# Editing a minibinder against a Burkholderiales thioesterase domain

The binder covers a patch of strands and neighbouring loops on a thioesterase domain-containing protein from Burkholderiales. This surface mixes hydrophobic side chains with arginines and runs out to the C-terminal tail of the chain shown, which may be one domain of the protein.

Target sequence: MTMKVSTPLRDYLALRFVAVEPEGVRMQLELRDQHLNQAGTLHGGVVTTMIDIACAIAVRAYVDGTQPGPCEPEPEAGRPVVTLMLNTSFLETARRGMVTVTAQRRGGGARIHFATAQVTDDAGRLLASGDGSYTLRPRARHADLALPAA

Starting binder, with three helices: GLSEEEEEEIMEVMREIARELLEQKRKGIVSHYTKEQLIRIGVNAFIEAEDIPLESPELYEELFRRFEEILKRLQ

Folding the sequences together gives this model.
């Protein structure tokens, strides 16, 4: 089965991959009504989702050795990235325009990866920051090992 | 049940994860994580990375206890 680049959630948000760059994975979102809370500002859940998705792609790019460029790392091709923990700090609000998330793999080892992300508006103002921890499901190296139900 | 060899292989994977986490702790990368959060990300990483079928909450509790012990011994 061929894994697709995007997911229904990502399509619904219209969150677009831009590039792998030296400063990190960059994705963008044009603010529309579905992104706003009742106060008319960028919804915190959307911010958190942008951070989570960008961090996961940064981990994928690191693991796959993706070179800088406009080609998105192949998502979930046999080894989906799974979120273990996610933290978000909400610093400023936004009401309209383009919002950018940039994410970087910051550390880890063979099984757990750590990433950070920053969300900025089109003037470069920092709207939010976050960090997360991630793992990849392996190819079925241990798929035949069954732990007994305890 | 698992053979003694299979159980030892699983425990070695858990030790590898614990060493990775302790290295990140030394580097300050996880300084904002509580002890419980650190154990849980280690256990959850083990479960996901090794495709462990979680069929009972008792299994999770046992993995938590074992991972906590590993972290304690490696410090």

All structures and outcomes here are computed, with each effect on binding estimated from a model of the complex and none measured.

The binder has 75 residues, and every target residue named below is numbered 82 or higher. Each round edits the baseline, meaning the best design so far.

## Round 1: E9R and E20Q

What happens when two glutamates on binder helix 1 become arginine and glutamine?

Result: Predicted binding is greatly reduced, and the starting design remains the baseline. Arg9 loses Glu9's contact with target His142. Glu20 hydrogen-bonds to the target backbone at Ala110, Arg111 and Ile112, whereas Gln20 bonds at Gly109 and Ile112. A carboxylate may suit this loop better, though either edit could be responsible.

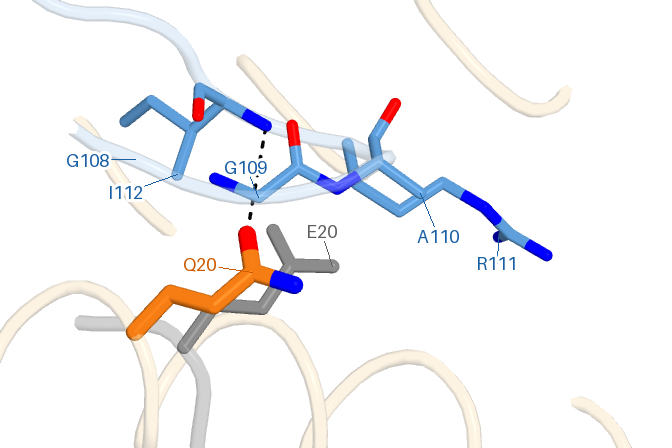
E20Q is shown with the old side chain gray, the new one orange, and target residues Gly108 to Ile112 blue. Here and below, any dashes link polar atoms that lie close in one sampled model; the description keeps to bonds found in a majority of the models.

## Round 2: L2D and E48T

How does the binder fare with aspartate near its N-terminus and threonine on helix 2?

Result: The pair reduces predicted binding and is dropped. Asp2 gives up the leucine's hydrophobic contact with target Leu147. Thr48 still rests against target Val82 and Thr135 but lacks the salt bridge to Arg137. The two effects cannot be separated.

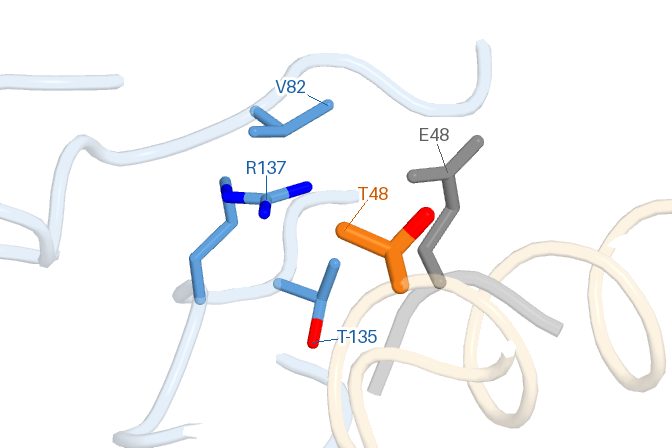
E48T is shown beside target Val82, Thr135 and Arg137.

## Round 3: I41H and D51V

What follows from histidine on helix 2 and valine in the loop after it?

Result: Predicted binding is sharply reduced, so the baseline stands. Ile41 lies against target Leu84, Met85 and Phe114, and Asp51 pairs with Arg137. The variant cannot be placed reliably, but a polar ring on a hydrophobic patch and a missing charge are both plausible costs.

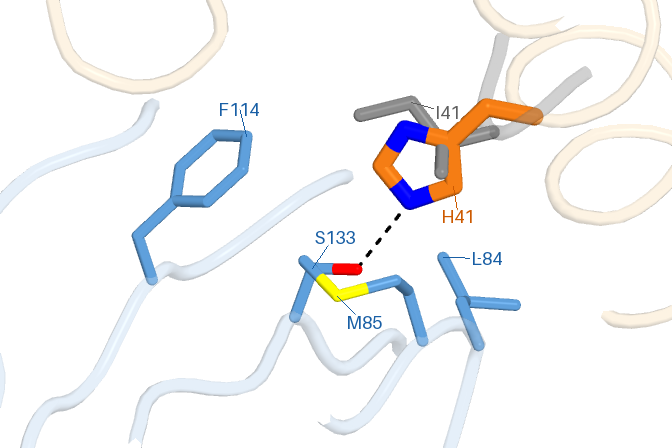
I41H is shown with target Leu84, Met85, Phe114 and Ser133.

## Round 4: A45L and E48L

What do two leucines on helix 2 do?

Result: They greatly reduce predicted binding, and neither is kept. In the baseline, Ala45 touches target Ile112, while Glu48 meets Val82, Thr135 and Arg137. The variant has no dependable bound model, so its contacts cannot explain the result.

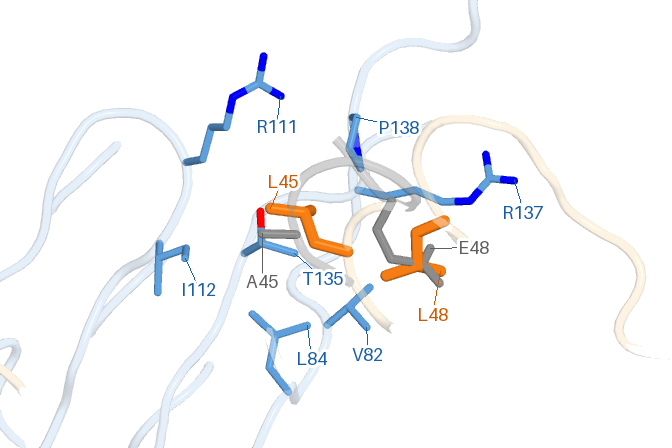
A45L and E48L appear among target Val82, Leu84, Arg111, Ile112, Thr135 and Arg137.

## Round 5: A45E and L59Q

What if Ala45 becomes glutamate and Leu59, on helix 3, becomes glutamine?

Result: Predicted binding is improved, and both edits enter the baseline. Where alanine reaches only target Ile112, Glu45 also meets Leu84, hydrogen-bonds to Thr135 and forms a salt bridge with Arg111, which binder Glu50 releases. Gln59 loses contact with target Leu147. Glutamate's mix of carbon chain and charged tip probably suits this site, although the edit is not tested alone.

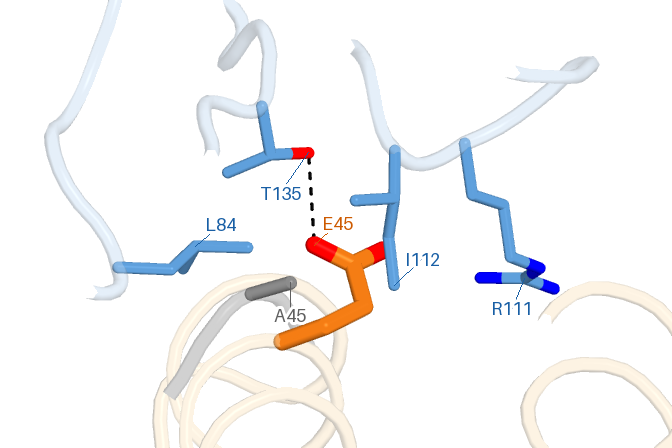
A45E is shown with target Leu84, Arg111, Ile112 and Thr135.

## Round 6: E45A and E50M

How does alanine at 45 perform alongside methionine at the end of helix 2?

Result: Predicted binding is reduced, and the baseline holds. Ala45 retains only target Ile112, giving up the bonds to Arg111 and Thr135. Glu50 merely grazes target Arg141, while Met50 lies against His142 and forms a backbone hydrogen bond with it. The losses at 45 seem the likelier cause.

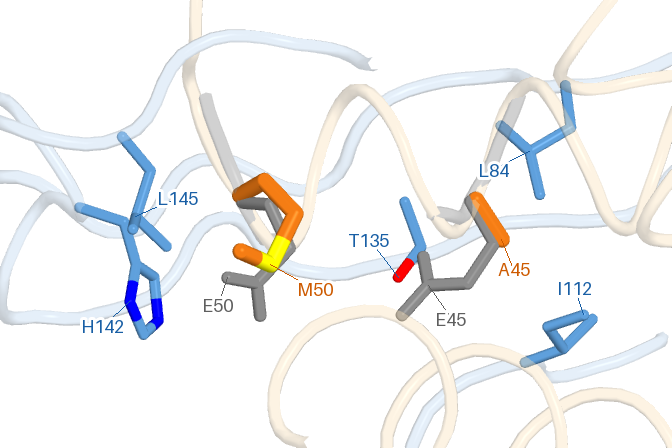
E45A and E50M are overlaid in the new pose near target Leu84, Ile112, Thr135 and His142.

## Round 7: Y33K and Q37N

What comes of lysine in the loop before helix 2 and a shorter amide on that helix?

Result: The edits reduce predicted binding and are discarded. Tyr33 leans on target Phe114 and hydrogen-bonds to Asp131, but Lys33 finds no lasting partner. Asn37 preserves the contact with target Met85, which points toward position 33.

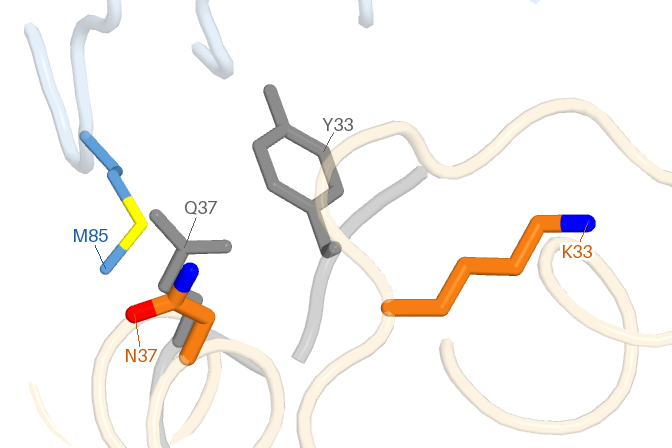
Y33K and Q37N are overlaid in the new pose with target Met85.

## Round 8: Y33F and E45W

What is the effect of removing Tyr33's hydroxyl and placing tryptophan at 45?

Result: Predicted binding is strongly reduced, leaving the baseline in place. Phe33 keeps target Phe114 but loses the bond to Asp131. Trp45 touches the same target residues as glutamate, without the salt bridge to Arg111. Its bulk and lack of charge may be the problem.

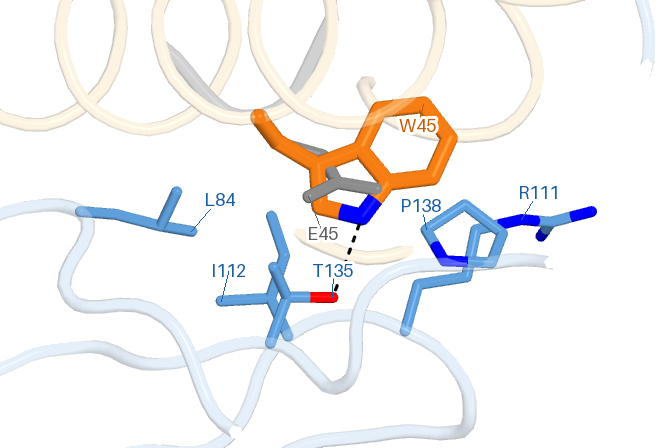
E45W is overlaid in the new pose among target Leu84, Arg111, Ile112, Thr135 and Pro138.

## Round 9: E20D and D51E

Does it matter if two acidic side chains change length but keep their charge?

Result: Predicted binding is reduced, and neither edit carries forward. The shorter Asp20 holds only the backbone bond to target Ile112, losing those to Ala110 and Arg111. The longer Glu51 touches target Ala140 in place of Asp51's salt bridges to Arg137 and Arg141. Charge alone appears insufficient without suitable reach.

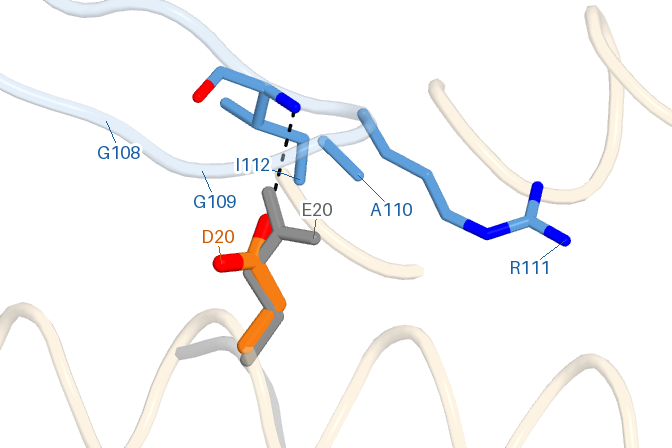
E20D is shown against target residues Gly108 to Ile112.

## Round 10: G28A and D51F

How do alanine and phenylalanine fare in the binder's connecting loops?

Result: Together they reduce predicted binding by a wide margin and are dropped. Position 28 makes no stable target contact either way. Phe51 only brushes target Ala140 and His142, forfeiting Asp51's salt bridges, and binder Glu48 also parts from Arg137. Leaving these arginines unpaired may explain the drop.

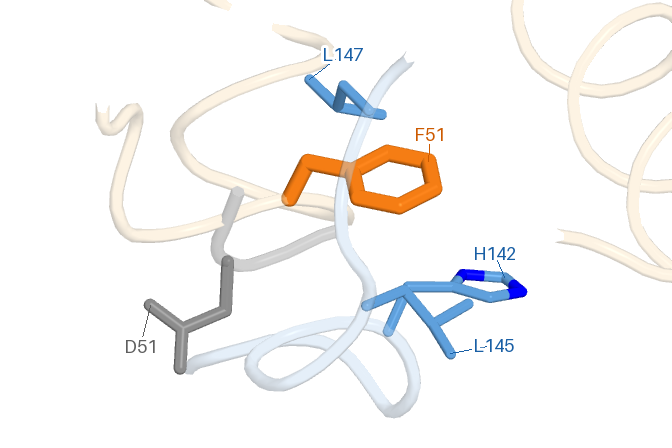
D51F is overlaid in the new pose near target His142, Leu145 and Leu147.

## Round 11: E20T and E48K

What happens with threonine at 20 and a reversed charge at 48?

Result: Predicted binding is greatly reduced, so the baseline stays. Thr20 loses glutamate's whole grip on the target loop. Lys48 touches target Val82 and Leu84 but leaves Thr135 and Arg137, and the arginine may repel it. Both edits could contribute.

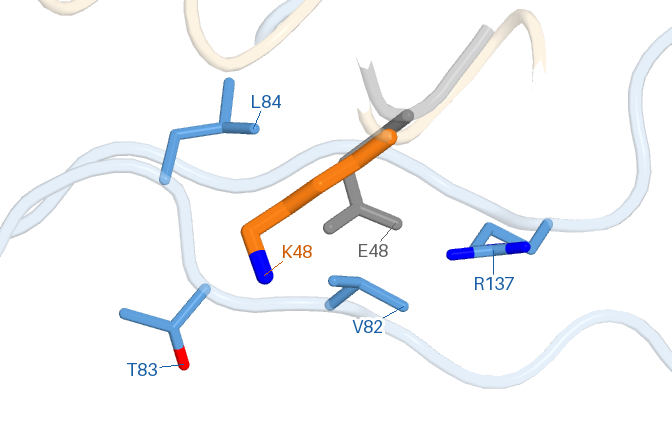
E48K is overlaid in the new pose with target Val82, Thr83, Leu84 and Arg137.

## Round 12: I47W and D51T

What about tryptophan on helix 2 combined with threonine at 51?

Result: This variant has reduced predicted binding and is set aside. Neither isoleucine nor tryptophan at 47 engages the target consistently. Thr51 loses the salt bridges to target Arg137 and Arg141 and gains nothing, again suggesting a preference for aspartate.

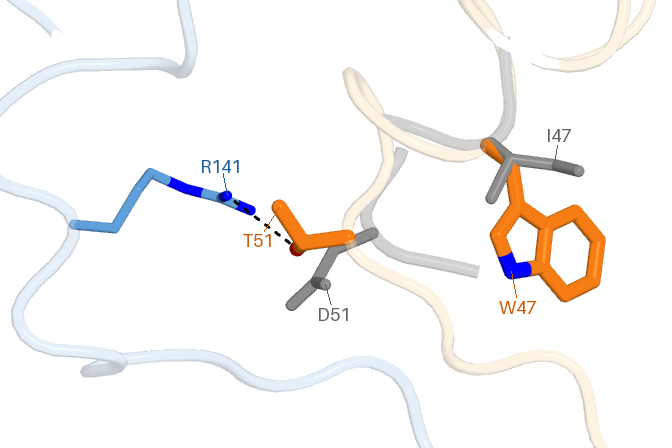
D51T and I47W are overlaid in the new pose with target Arg141.

## Round 13: G28E and Y33L

How does the loop before helix 2 respond to glutamate and leucine?

Result: Predicted binding is sharply reduced, and the baseline is retained. The variant's position on the target is uncertain, so new contacts cannot be read. Leucine lacks the ring and hydroxyl that Tyr33 offers target Phe114 and Asp131. Gly28 has no regular target partner, but replacing it might strain the loop.

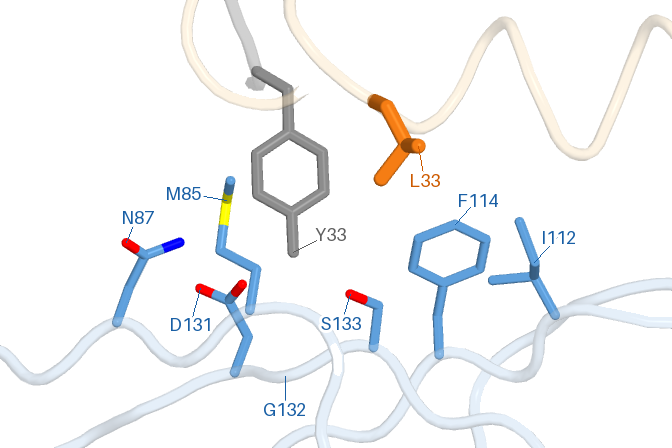
Y33L is laid onto the earlier pose near target Met85, Asn87, Phe114 and Asp131.

## Round 14: E48Q and E50M

What if two glutamates late in helix 2 give way to neutral side chains?

Result: The pair improves predicted binding and joins the baseline. Gln48 keeps target Val82 and Thr135 without the salt bridge to Arg137, so that bridge appears dispensable here. Met50 settles against target His142, where Glu50 only skims Arg141. Binder Glu6, Ile10 and Ile52 also gain contacts along the target's tail. Closer packing there may underlie the gain, but neither edit can take sole credit.

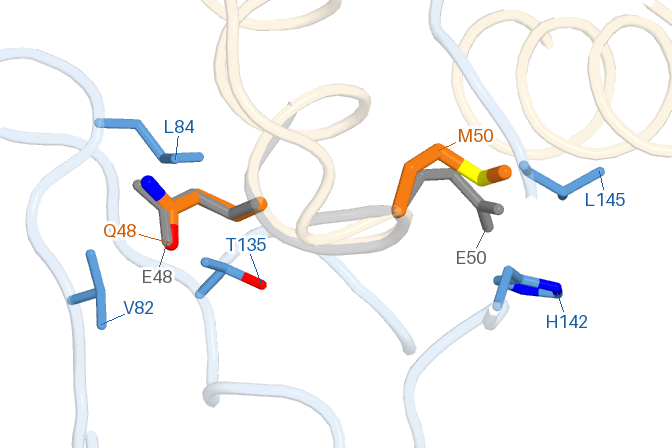
E48Q and E50M are overlaid in the new pose with target Val82, Leu84, Thr135, His142 and Leu145.

## Round 15: V30F and I52L

What results from exchanging two hydrophobic loop residues for other hydrophobic ones?

Result: Predicted binding is reduced, and both edits are dropped. Phe30 touches target Phe114 as valine does, although binder Gln24 loses Phe114 and His32 loses its bond to Asp131. Ile52 spans target Leu145, Ala146 and Leu147, while Leu52 reaches only the last. Shape seems to matter at one or both sites.

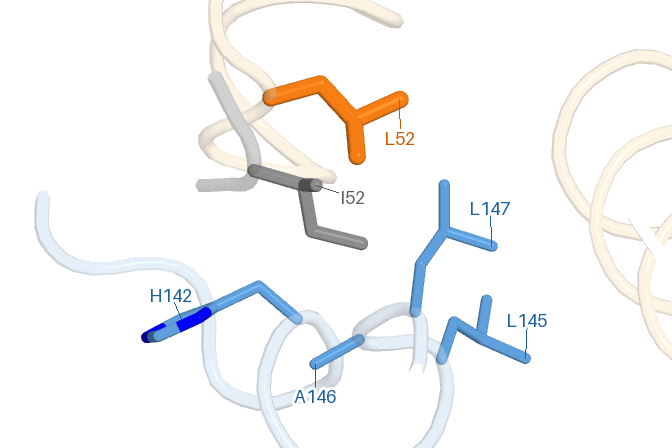
I52L is shown with target His142, Leu145, Ala146 and Leu147.

## Round 16: I29V and E62Y

How do a smaller loop residue and a tyrosine on helix 3 compare with the baseline?

Result: Predicted binding is essentially unchanged, and the baseline stays. Val29 preserves isoleucine's contacts with target Gly107 and Phe114. Tyr62 meets target Pro148 in place of Ala149 and Ala150, and other gains and losses along the tail may balance out.

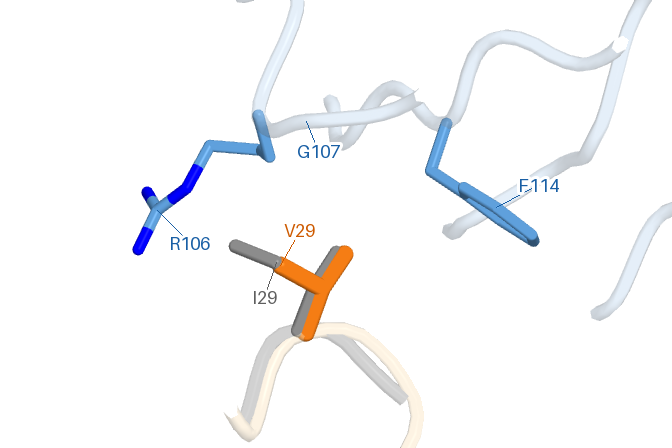
I29V is shown beside target Arg106, Gly107 and Phe114.

## Round 17: H32P and Y33F

What happens when phenylalanine at 33 comes with a neighbouring proline?

Result: The edits leave predicted binding about the same and are not adopted. Both positions lose their hydrogen bonds to target Asp131 but remain against it. Phe33 keeps target Phe114 and adds Met85, Asn87 and Gly132, which may compensate. This hints that E45W is the costlier edit in round 8.

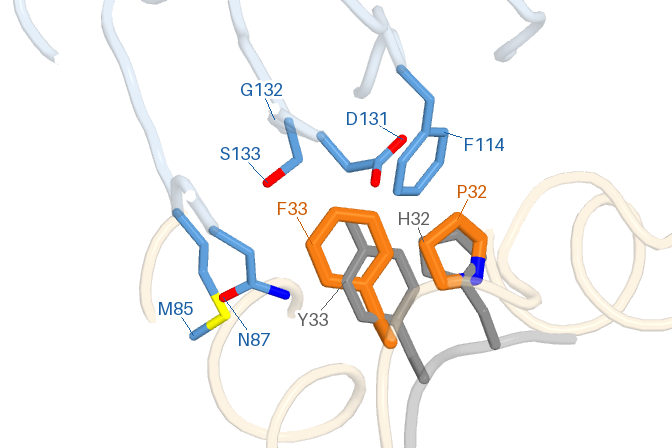
H32P and Y33F appear with target Met85, Asn87, Phe114 and Asp131 to Ser133.

## Round 18: I29T and Q37I

What is the effect of making position 29 more polar and position 37 hydrophobic?

Result: Predicted binding is roughly unchanged, so neither edit is kept. Thr29 still meets target Gly107 and Phe114, and Ile37 still meets Met85. Binder Asp51 loses its salt bridge to Arg137, suggesting that this bond alone does not explain aspartate's value.

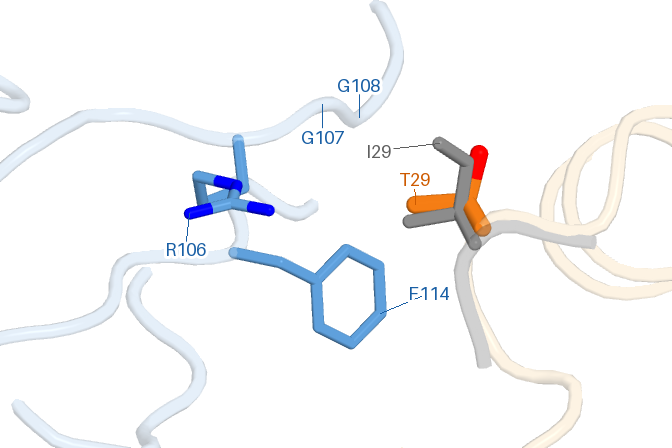
I29T is shown with target Arg106, Gly107, Gly108 and Phe114.

## Round 19: E20R and Y33H

How does the binder do with arginine at 20 and histidine at 33?

Result: Predicted binding is greatly reduced, and the baseline stands. No trustworthy arrangement of the complex emerges. Arginine probably cannot replace Glu20's bonds to the target backbone from Gly109 to Ile112, and histidine may not reproduce Tyr33's contacts with Phe114 and Asp131.

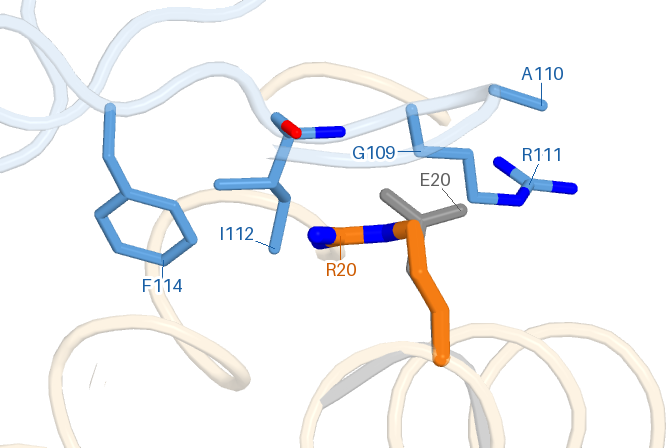
E20R is laid onto the earlier pose beside target Gly109 to Ile112 and Phe114.

## The final design

The best design comes from round 14. It carries A45E, E48Q, E50M and L59Q, with improved predicted binding over the start and a confidently modelled interface.

Final sequence: GLSEEEEEEIMEVMREIARELLEQKRKGIVSHYTKEQLIRIGVNEFIQAMDIPLESPEQYEELFRRFEEILKRLQ

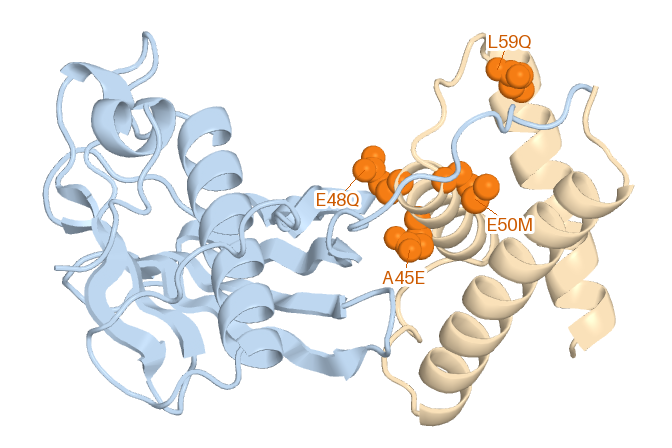
The whole final complex shows the target pale blue, the binder pale orange, and side chains that differ from the start as orange spheres.

## What this target wants from a binder

Because the edits come in pairs, preferences at single positions are inferences. The predictions favor three well-placed acids on the binder: Glu20 against the target backbone from Gly109 to Ile112, Glu45 between target Arg111 and Thr135, and Asp51 near Arg137 and Arg141. Every variant that replaces one of them has reduced predicted binding, even when the charge is conserved.

Around these, the models favor tyrosine, or possibly phenylalanine, at 33 against target Phe114, a hydrophobic Ile41 over Met85, and Ile52 along Leu145 to Leu147. They also prefer the neutral pairing of Gln48 and Met50, which covers target Val82, Thr135 and His142. Binder positions 29, 32, 37 and 62 appear more tolerant.

The predictions argue against positive charges at 20 or 48, leucine or tryptophan at 45, and lysine, leucine or histidine at 33. Replacing Gly28 also calls for caution, since both variants that do so have greatly reduced predicted binding, although each alters an interface residue as well.